The antibody Fv covered a largely helical surface of a threonine/serine exporter-like N-terminal domain-containing protein from Planktothrix. Two helical stretches, one near each end of the target sequence, presented acidic side chains among hydrophobic ones, with an N-terminal loop and a strand segment alongside. All structures and binding effects described here were computed, and none was measured.

Target sequence: MTPTVLPEIDQKFHLVLLTARLLLQNSAATERVHRVTHQLADSLGIEARLLVSYEAITLTTKIHNQFYSRISIPIPVMKINMMVITQVMRLVDDIQQGHKTLEQLTDELELINYH

Starting Fv: VH: QVQLPESGPRLVKPSETLSLTCSVSGESISRFIYSWTWIRQHPGKGLEWIGNIDVRGDTNYSPSLKTRLTISIDTSKNQFYLRLNSATAADTAVYYCARGYIWYLLPFRKVYLLDVWGQGTTVTVSS VL: DIVMTQSPLSLPVTPGEPASISCRSSQSLLLSNGYNALDWYLQKPGQSPQLLIYLASYRQSGVPDRFSGSGSGTYFTLKISRVEAEDVGVYYCMQIFQSPYTFGQGTKVEIK

Backbone model:
């Protein structure tokens, strides 16, 4: 069996978590956070499960029959910014349709996060 | 095709500031997947990591140099810079800039893979 | 700081024969996700360093398959299955586990 490029899997996991965090921080409904996050995970070919609670996000993924979990400490200041939500949703749609690469996803999500 | 030429004065007097420029060609420096790194190689010795910077302006500095060190980035010029104050003879080295591909790893850590290097420029600190 | 120690420091080789370089770290480089934060570089004469192997065992694009890396924790090995003349230079290991990132002293590989 040829080894899978595991750094790419970790990159995908990071981007899925960042997507969920951006949506939550900008007051997306919990259902939307779950739906868009799983849409991205599926589009990236990773098995991921998201738990959203009070001020924390837990993302669990299965890589080669082992489970990995990470908790993002929430940002206590919540914003209402539909522009960010729309940008993230459009970007996830573009990934699903094959219109953008993993590198483009990284650049655009991190740019959204920076502002 | 990506190139990282280093430039700046080759001779610096003790106590003066060592200043270098890395000009990035063949791609935009405004990428969140990359960090921009300075490394040096002392005469007859190995390599020493100096620090890095990303497009956000976030820096990591070697603790041994941190008090004298500034790394900055100018995305409009597609360049990043090294500034090392109060130069001494111990700062004599070949200075390299390098592109660091950012791998976002579990548990949510960054690692930097130095996949493209400049050709290096020799800086001598001497009277 | 994590100290990286290479062995041997000088390695004369005969073309066509295998070569092996070891690198030891003063603490574990094993990340919680199973990767080892250890890279290998080659600095050919008169050139800047180039990345050969990343995360202990992954070959960088364009690097011949005669190069391989292995190891975990605190001990790592770079192997060249059949040395070619173009493989001469100084080989460095580098830990990327934590700042400040540190290099081994280098192993000079030269043809006998």
């Amino acid at each position: 069996m040829t080894p899978t490029v595991l750094p790419e899997i970790d990159q995908k996991f990071h981007l899925v978590l960042l997507t969920a965090r951006l949506l939550l921080q900008n007051s997306a409904a919990t259902e939307r956070v779950h739906r868009v996050t799983h849409q991205l995970a599926d589009s990236l070919g990773i098995e991921a499960r998201l738990l959203v609670s009070y001020e924390a996000i837990t993302l669990t993924t299965k890589i080669h029959n082992q489970f990995y979990s990470r908790i993002s400490i929430p940002i206590p200041v919540m914003k209402i910014n539909m522009m960010v939500i729309t940008q993230v949703m459009r970007l996830v749609d573009d990934i699903q349709q094959g219109h953008k690469t993993l590198e483009q996803l990284t650049d655009e999500l991190e740019l959204i996060n920076y502002h | 095709q990506v190139q990282l030429p280093e430039s700046g004065p080759r001779l610096v007097k003790p106590s003066e500031t060592l200043s270098l420029t890395c000009s990035v060609s063949g791609e935009s420096i405004s990428r969140f997947i990359y960090s921009w790194t300075w490394i040096r190689q002392h005469p007859g010795k190995g390599l020493e990591w100096i620090g890095n910077i990303d497009v956000r302006g976030d820096t990591n500095y070697s603790p041994s140099l941190k008090t004298r060190l500034t790394i900055s980035i100018d995305t409009s010029k597609n360049q990043f810079y090294l500034r090392l104050n109060s130069a001494t003879a111990a700062d004599t080295a070949v200075y390299y800039c390098a592109r660091g591909y950012i791998w976002y790893l579990l548990p949510f850590r960054k690692v930097y893979l130095l996949d493209v290097w400049g050709q290096g420029t020799t800086v001598t600190v001497s009277s | 700081d994590i100290v990286m120690t290479q062995s041997p420091l000088s390695l004369p080789v005969t073309p066509g024969e295998p070569a092996s370089i070891s690198c030891r770290s003063s603490q574990s480089l094993l990340l919680s996700n199973g990767y080892n934060a250890l890279d290998w570089y080659l600095q050919k004469p008169g050139q800047s360093p180039q990345l050969l192997i990343y995360l202990a065992s992954y070959r960088q694009s364009g690097v011949p398959d005669r190069f391989s890396g292995s190891g975990s924790g605190t001990y790592f090995t770079l192997k060249i299955s059949r040395v070619e003349a173009e493989d001469v230079g100084v080989y460095y290991c580098m830990q990327i586990f934590q700042s400040p990132y540190t290099f081994g002293q280098g192993t000079k590989v030269e043809i006998k």

Numbering is sequential along each chain, and antibody residues are marked VH or VL. In the starting model, VH R31 formed salt bridges with target E103 and D107, while VH F32 and I33 made backbone hydrogen bonds with D107. VH R56 paired with target E110. CDR-H3 lay along target P7, D10, Q11 and H14, and CDR-L1 reached target L6, P7 and D10. Each mutant was compared with the parent, meaning the best design up to that point.

## Mutant 1: VH R31Y and F108I

With VH R31Y and VH F108I together, predicted binding was greatly reduced, and the complex could not be modelled with confidence. The CDR-H1 arginine had paired with target E103 and D107, whereas the CDR-H3 phenylalanine had no stable target contact. Tyrosine cannot form salt bridges, so lost charge complementarity was a plausible cause, although the two replacements were not separated.

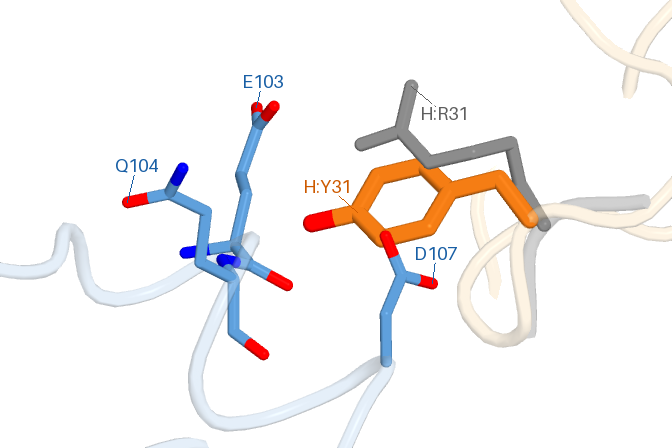
VH R31Y laid onto the parent's pose near target E103, Q104 and D107, with the old side chain in gray, the new one in orange and target residues in blue. Only one of the repeated predictions is pictured each time, with dashes for its possible hydrogen bonds; the description keeps to bonds found in a majority of the models.

## Mutant 2: VH W103L

The modelled interface improved with VH W103L. At this CDR-H3 position, tryptophan had rested on target P7, and leucine lay against target Q11 instead. Elsewhere, VH F108 gained contact with target I73, and VL Y35 packed against and hydrogen-bonded to target D10. The smaller side chain may have let the surrounding loops settle closer to the target. This mutant became the parent.

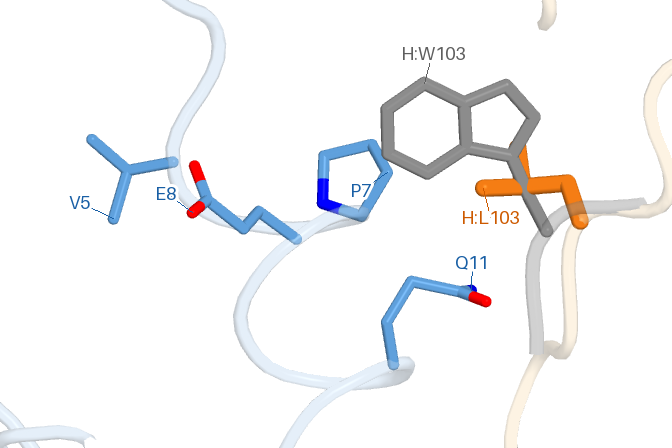
VH W103L beside target V5, P7, E8 and Q11.

## Mutant 3: VH F108M and VL Y58V

The combination of VH F108M and VL Y58V was expected to be a weaker binder. VH F108 had touched target I73, and VL Y58, in CDR-L2, had covered target P7. Neither new residue held a contact. Aromatic rings offer broad faces to aliphatic side chains and proline rings, which flexible methionine and short valine probably could not reproduce. The share of each replacement in the loss was unresolved.

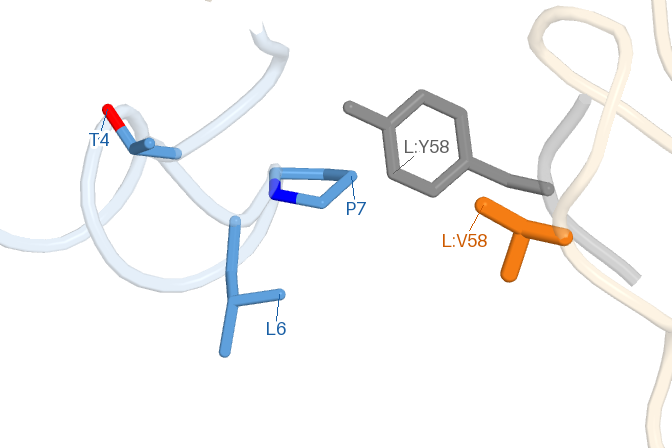
VL Y58V with target T4, L6 and P7.

## Mutant 4: VH Y101R

VH Y101R left predicted binding essentially unchanged. The CDR-H3 tyrosine had only grazed target E103, and arginine, despite its complementary charge, found no lasting partner. VH F108 picked up contacts with target H14, L17 and R21, without net benefit. A nearby opposite charge was therefore not enough, and the parent was retained.

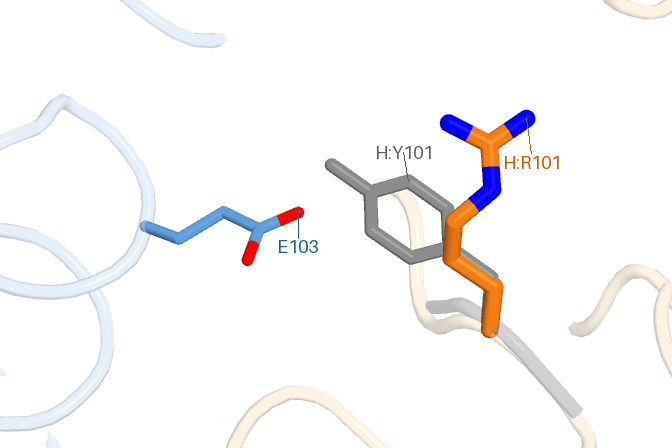
VH Y101R near target E103.

## Mutant 5: VH D58N

Predicted binding was weaker after VH D58N in CDR-H2. Neither aspartate nor asparagine made a persistent contact with the target, so the contacts did not explain the result. An indirect effect on the loop was possible but not demonstrated.

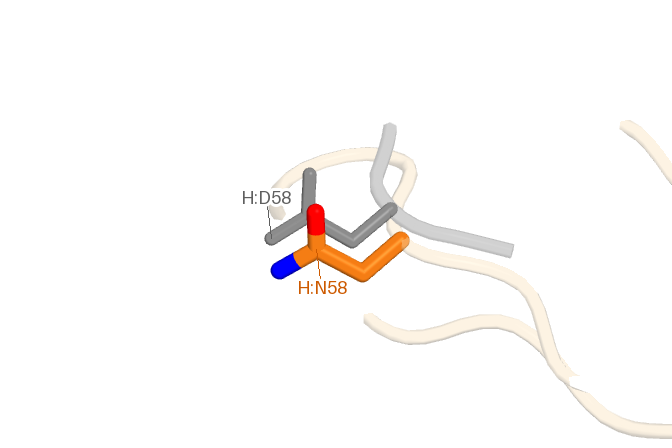
VH D58N, with no target residue close enough to be drawn.

## Mutant 6: VL Y58S

With VL Y58S, the modelled interface deteriorated sharply. Serine did not maintain the tyrosine's packing on target P7. The contacts of VH F108 with target I73 and of VL Y35 with target D10 also disappeared. Since serine retains a hydroxyl but lacks the ring, the aromatic surface and its reach seemed to matter, perhaps by holding the Fv in position for those other contacts.

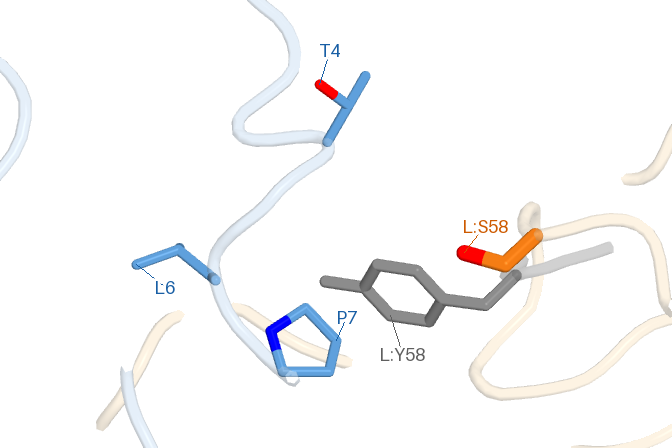
VL Y58S alongside target T4, L6 and P7.

## Mutant 7: VH Y104L and VL S61D

Pairing VH Y104L with VL S61D reduced predicted binding. In CDR-H3, VH Y104 had packed against target Q11 and H14 and made a backbone hydrogen bond with Q11. Leucine kept only the H14 contact, while neighboring VH L105 gained one with target P7. VL position 61, in CDR-L2, had no consistent contact in either form. The shorter leucine may have fitted the helix less well, though the added negative charge could also have contributed.

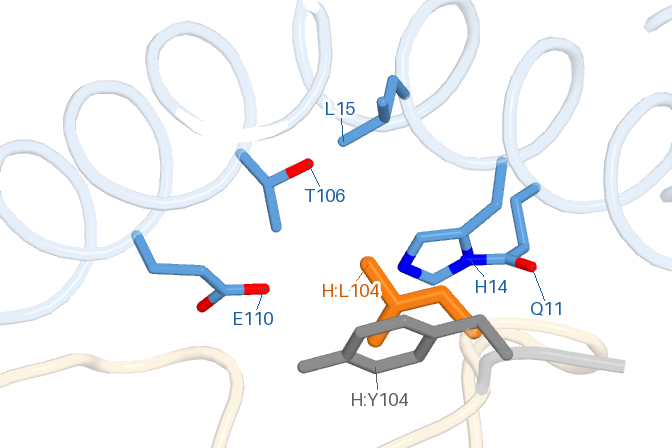
VH Y104L among target Q11, H14, L15, T106 and E110.

## Mutant 8: VH L105K

VH L105K was expected to be a much weaker binder, and no reliable pose emerged. The CDR-H3 leucine had made only marginal contact with target D10 and Q11, too little to account for so large an effect. It may have supported the loop's shape, or occupied a space where a charged amine was costly to bury.

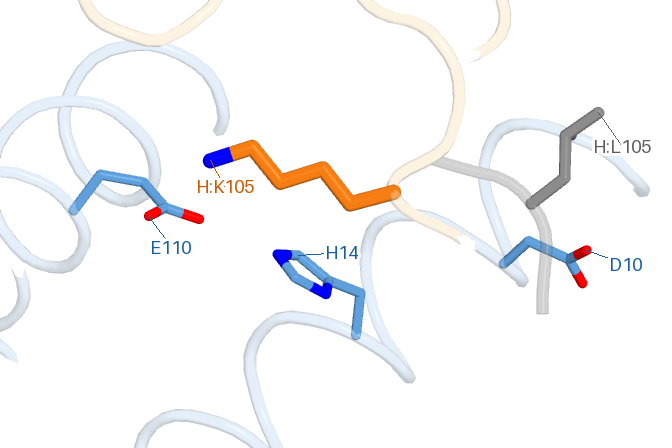
VH L105K laid onto the parent's pose near target D10, H14 and E110.

## Mutant 9: VL Y58K

Predicted binding was far weaker with VL Y58K, for which the model could not place the Fv confidently. Lysine has the length that serine lacked, but it is flexible and charged, with no flat face to lay on target P7. Length alone apparently could not substitute for the tyrosine ring.

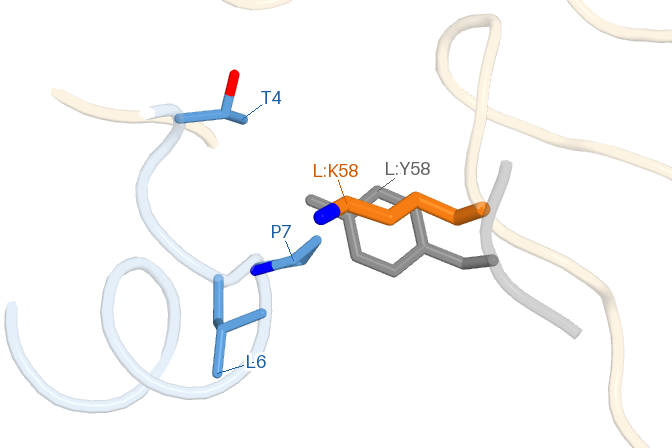
VL Y58K with target T4, L6 and P7.

## Mutant 10: VH R56K

After VH R56K, predicted binding was about the same. Lysine preserved this CDR-H2 residue's packing on target Y114 but lost the salt bridge with target E110. That particular ion pair thus seemed dispensable, at least while a long, positive side chain remained. The parent was kept.

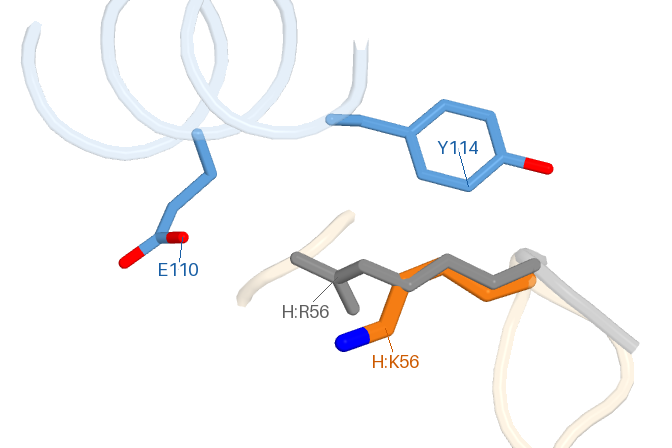
VH R56K beside target E110 and Y114.

## Mutant 11: VH Y101R and Y104W

Together, VH Y101R and VH Y104W improved predicted binding. This time arginine formed a salt bridge with target E103. Tryptophan kept the backbone hydrogen bond with target Q11 and the contact with H14, and exchanged packing on Q11 for packing on target T106, so that its larger ring spanned both helical stretches. Because VH Y101R alone had been neutral in the same parent, the tryptophan appeared necessary for the gain, either directly or by helping to position the arginine. Both replacements were carried forward.

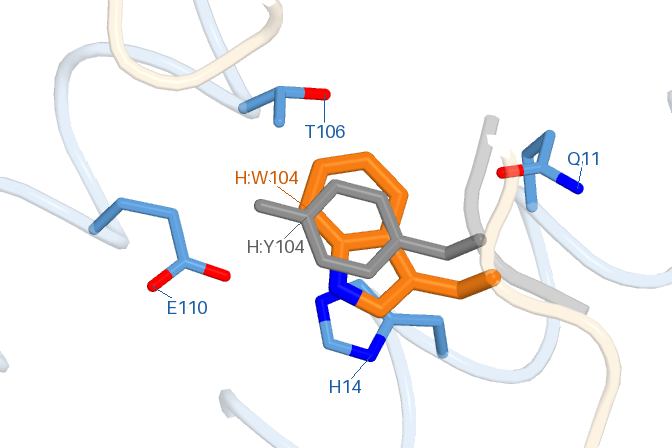
VH Y104W among target Q11, H14, T106 and E110.

## Mutant 12: VL Y58D

The modelled interface deteriorated severely with VL Y58D, leaving no trustworthy pose. In the current parent, the tyrosine covered both target L6 and P7. A short carboxylate is poorly suited to such a nonpolar patch. As serine and lysine had also fared badly, loss of the ring was a likelier common cause than any particular charge.

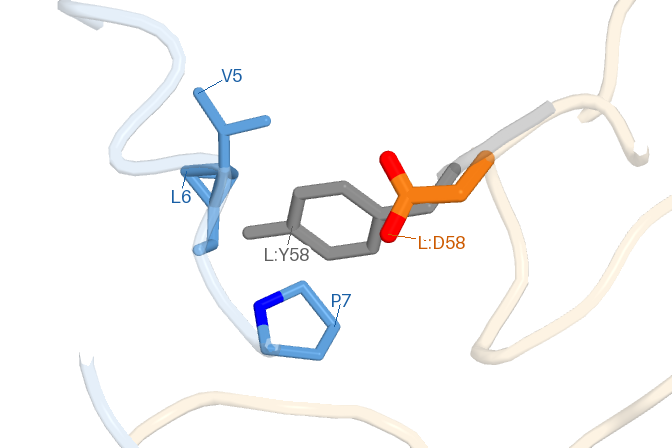
VL Y58D near target V5, L6 and P7.

## Mutant 13: VH R56Y and L106V

Predicted binding was reduced when VH R56Y was combined with VH L106V. Tyrosine still packed on target Y114, and replaced the salt bridge to target E110 with hydrogen bonds to that residue, including its backbone. In CDR-H3, valine retained leucine's contacts with target F13, H14 and R70, but VH R101 lost its salt bridge with target E103. The removal of a positive charge or a looser fit of the shorter valine might have been responsible, and neither was tested alone.

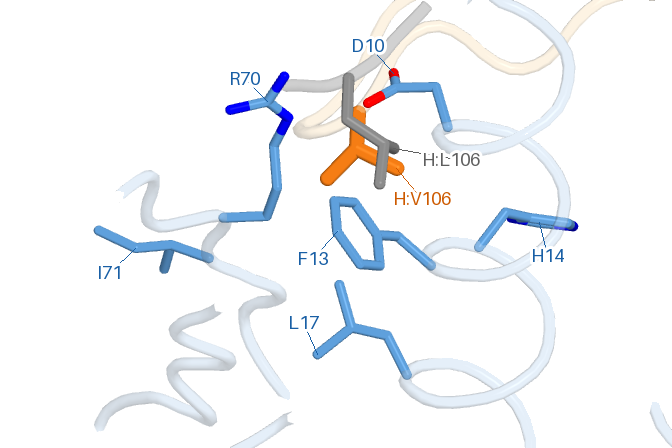
VH L106V with target D10, F13, H14, L17, R70 and I71.

## Mutant 14: VL G34Y

VL G34Y was expected to be a stronger binder. The CDR-L1 glycine had scarcely reached target T2, whereas tyrosine packed against V5 in the target's N-terminal loop and Y68 in its strand. VH L106 also gave up target H14, gaining contacts with target D10 and Y68 and a backbone hydrogen bond with D10. The new ring probably filled unused space at the interface edge and drew the strand region into the site. This mutant became the parent.

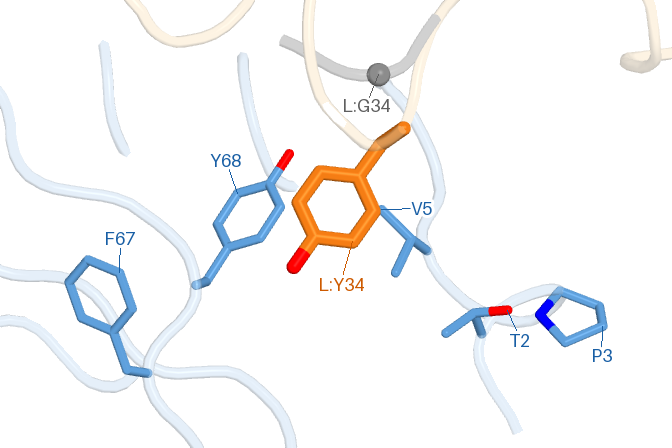
VL G34Y near target T2, P3, V5, F67 and Y68.

## Mutant 15: VH R31K

With VH R31K, predicted binding was weaker. Lysine still lay against target D107 but did not form arginine's salt bridge. VH L106 regained target H14 while losing Y68 and S69, and VL Y34 lost target V5. Positive charge alone seemed insufficient here, perhaps because arginine's planar guanidinium group reaches farther and can engage both oxygens of a carboxylate.

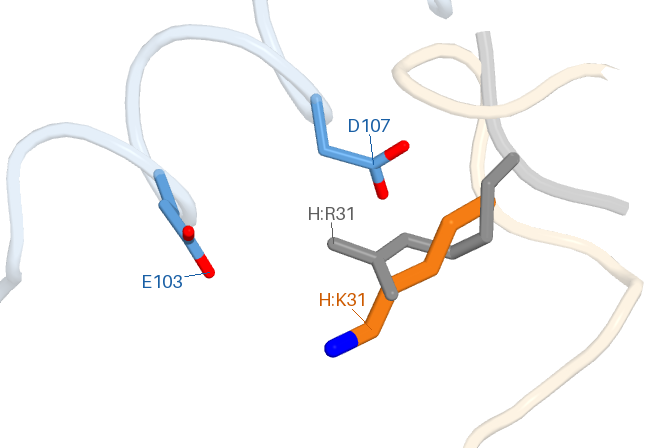
VH R31K beside target E103 and D107.

## The final design and the target's preferences

The best design overall was mutant 14, which carried VH Y101R, W103L and Y104W together with VL G34Y. Its interface was modelled with confidence, and its predicted binding was much stronger than that of the starting Fv.

Final Fv: VH: QVQLPESGPRLVKPSETLSLTCSVSGESISRFIYSWTWIRQHPGKGLEWIGNIDVRGDTNYSPSLKTRLTISIDTSKNQFYLRLNSATAADTAVYYCARGRILWLLPFRKVYLLDVWGQGTTVTVSS VL: DIVMTQSPLSLPVTPGEPASISCRSSQSLLLSNYYNALDWYLQKPGQSPQLLIYLASYRQSGVPDRFSGSGSGTYFTLKISRVEAEDVGVYYCMQIFQSPYTFGQGTKVEIK

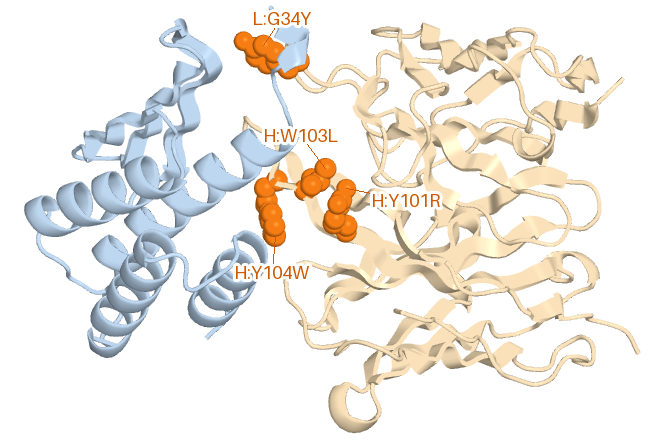
The final complex, with the target in pale blue, the Fv in pale orange and side chains that differ from the start as orange spheres.

Along the target's C-terminal helix, the predictions favored arginine at VH 31 opposite D107, with VH F32 and I33 packing alongside. VH 56 accepted either arginine or lysine against target Y114. The case for VH R101 was less certain, since it was neutral alone and its salt bridge was not among the final contacts. In CDR-H3, the models preferred leucine to tryptophan at VH 103, and a large aromatic at VH 104 between target H14 and T106. Hydrophobic VH L106 and F108 covered the target strand, though neither was varied alone.

At the target's N-terminus, the predictions favored tyrosines: VL Y34 on V5 and Y68, VL Y58 on L6 and P7, and the unaltered VL Y35 hydrogen-bonded to D10 and Y68. Above all, they argued against small or charged side chains at VL 58 and lysine at VH 105. They also disfavored the seemingly conservative VH R31K and D58N. The surface was best matched in these models by aromatic rings on its nonpolar patches and a well-placed arginine on its acidic helix.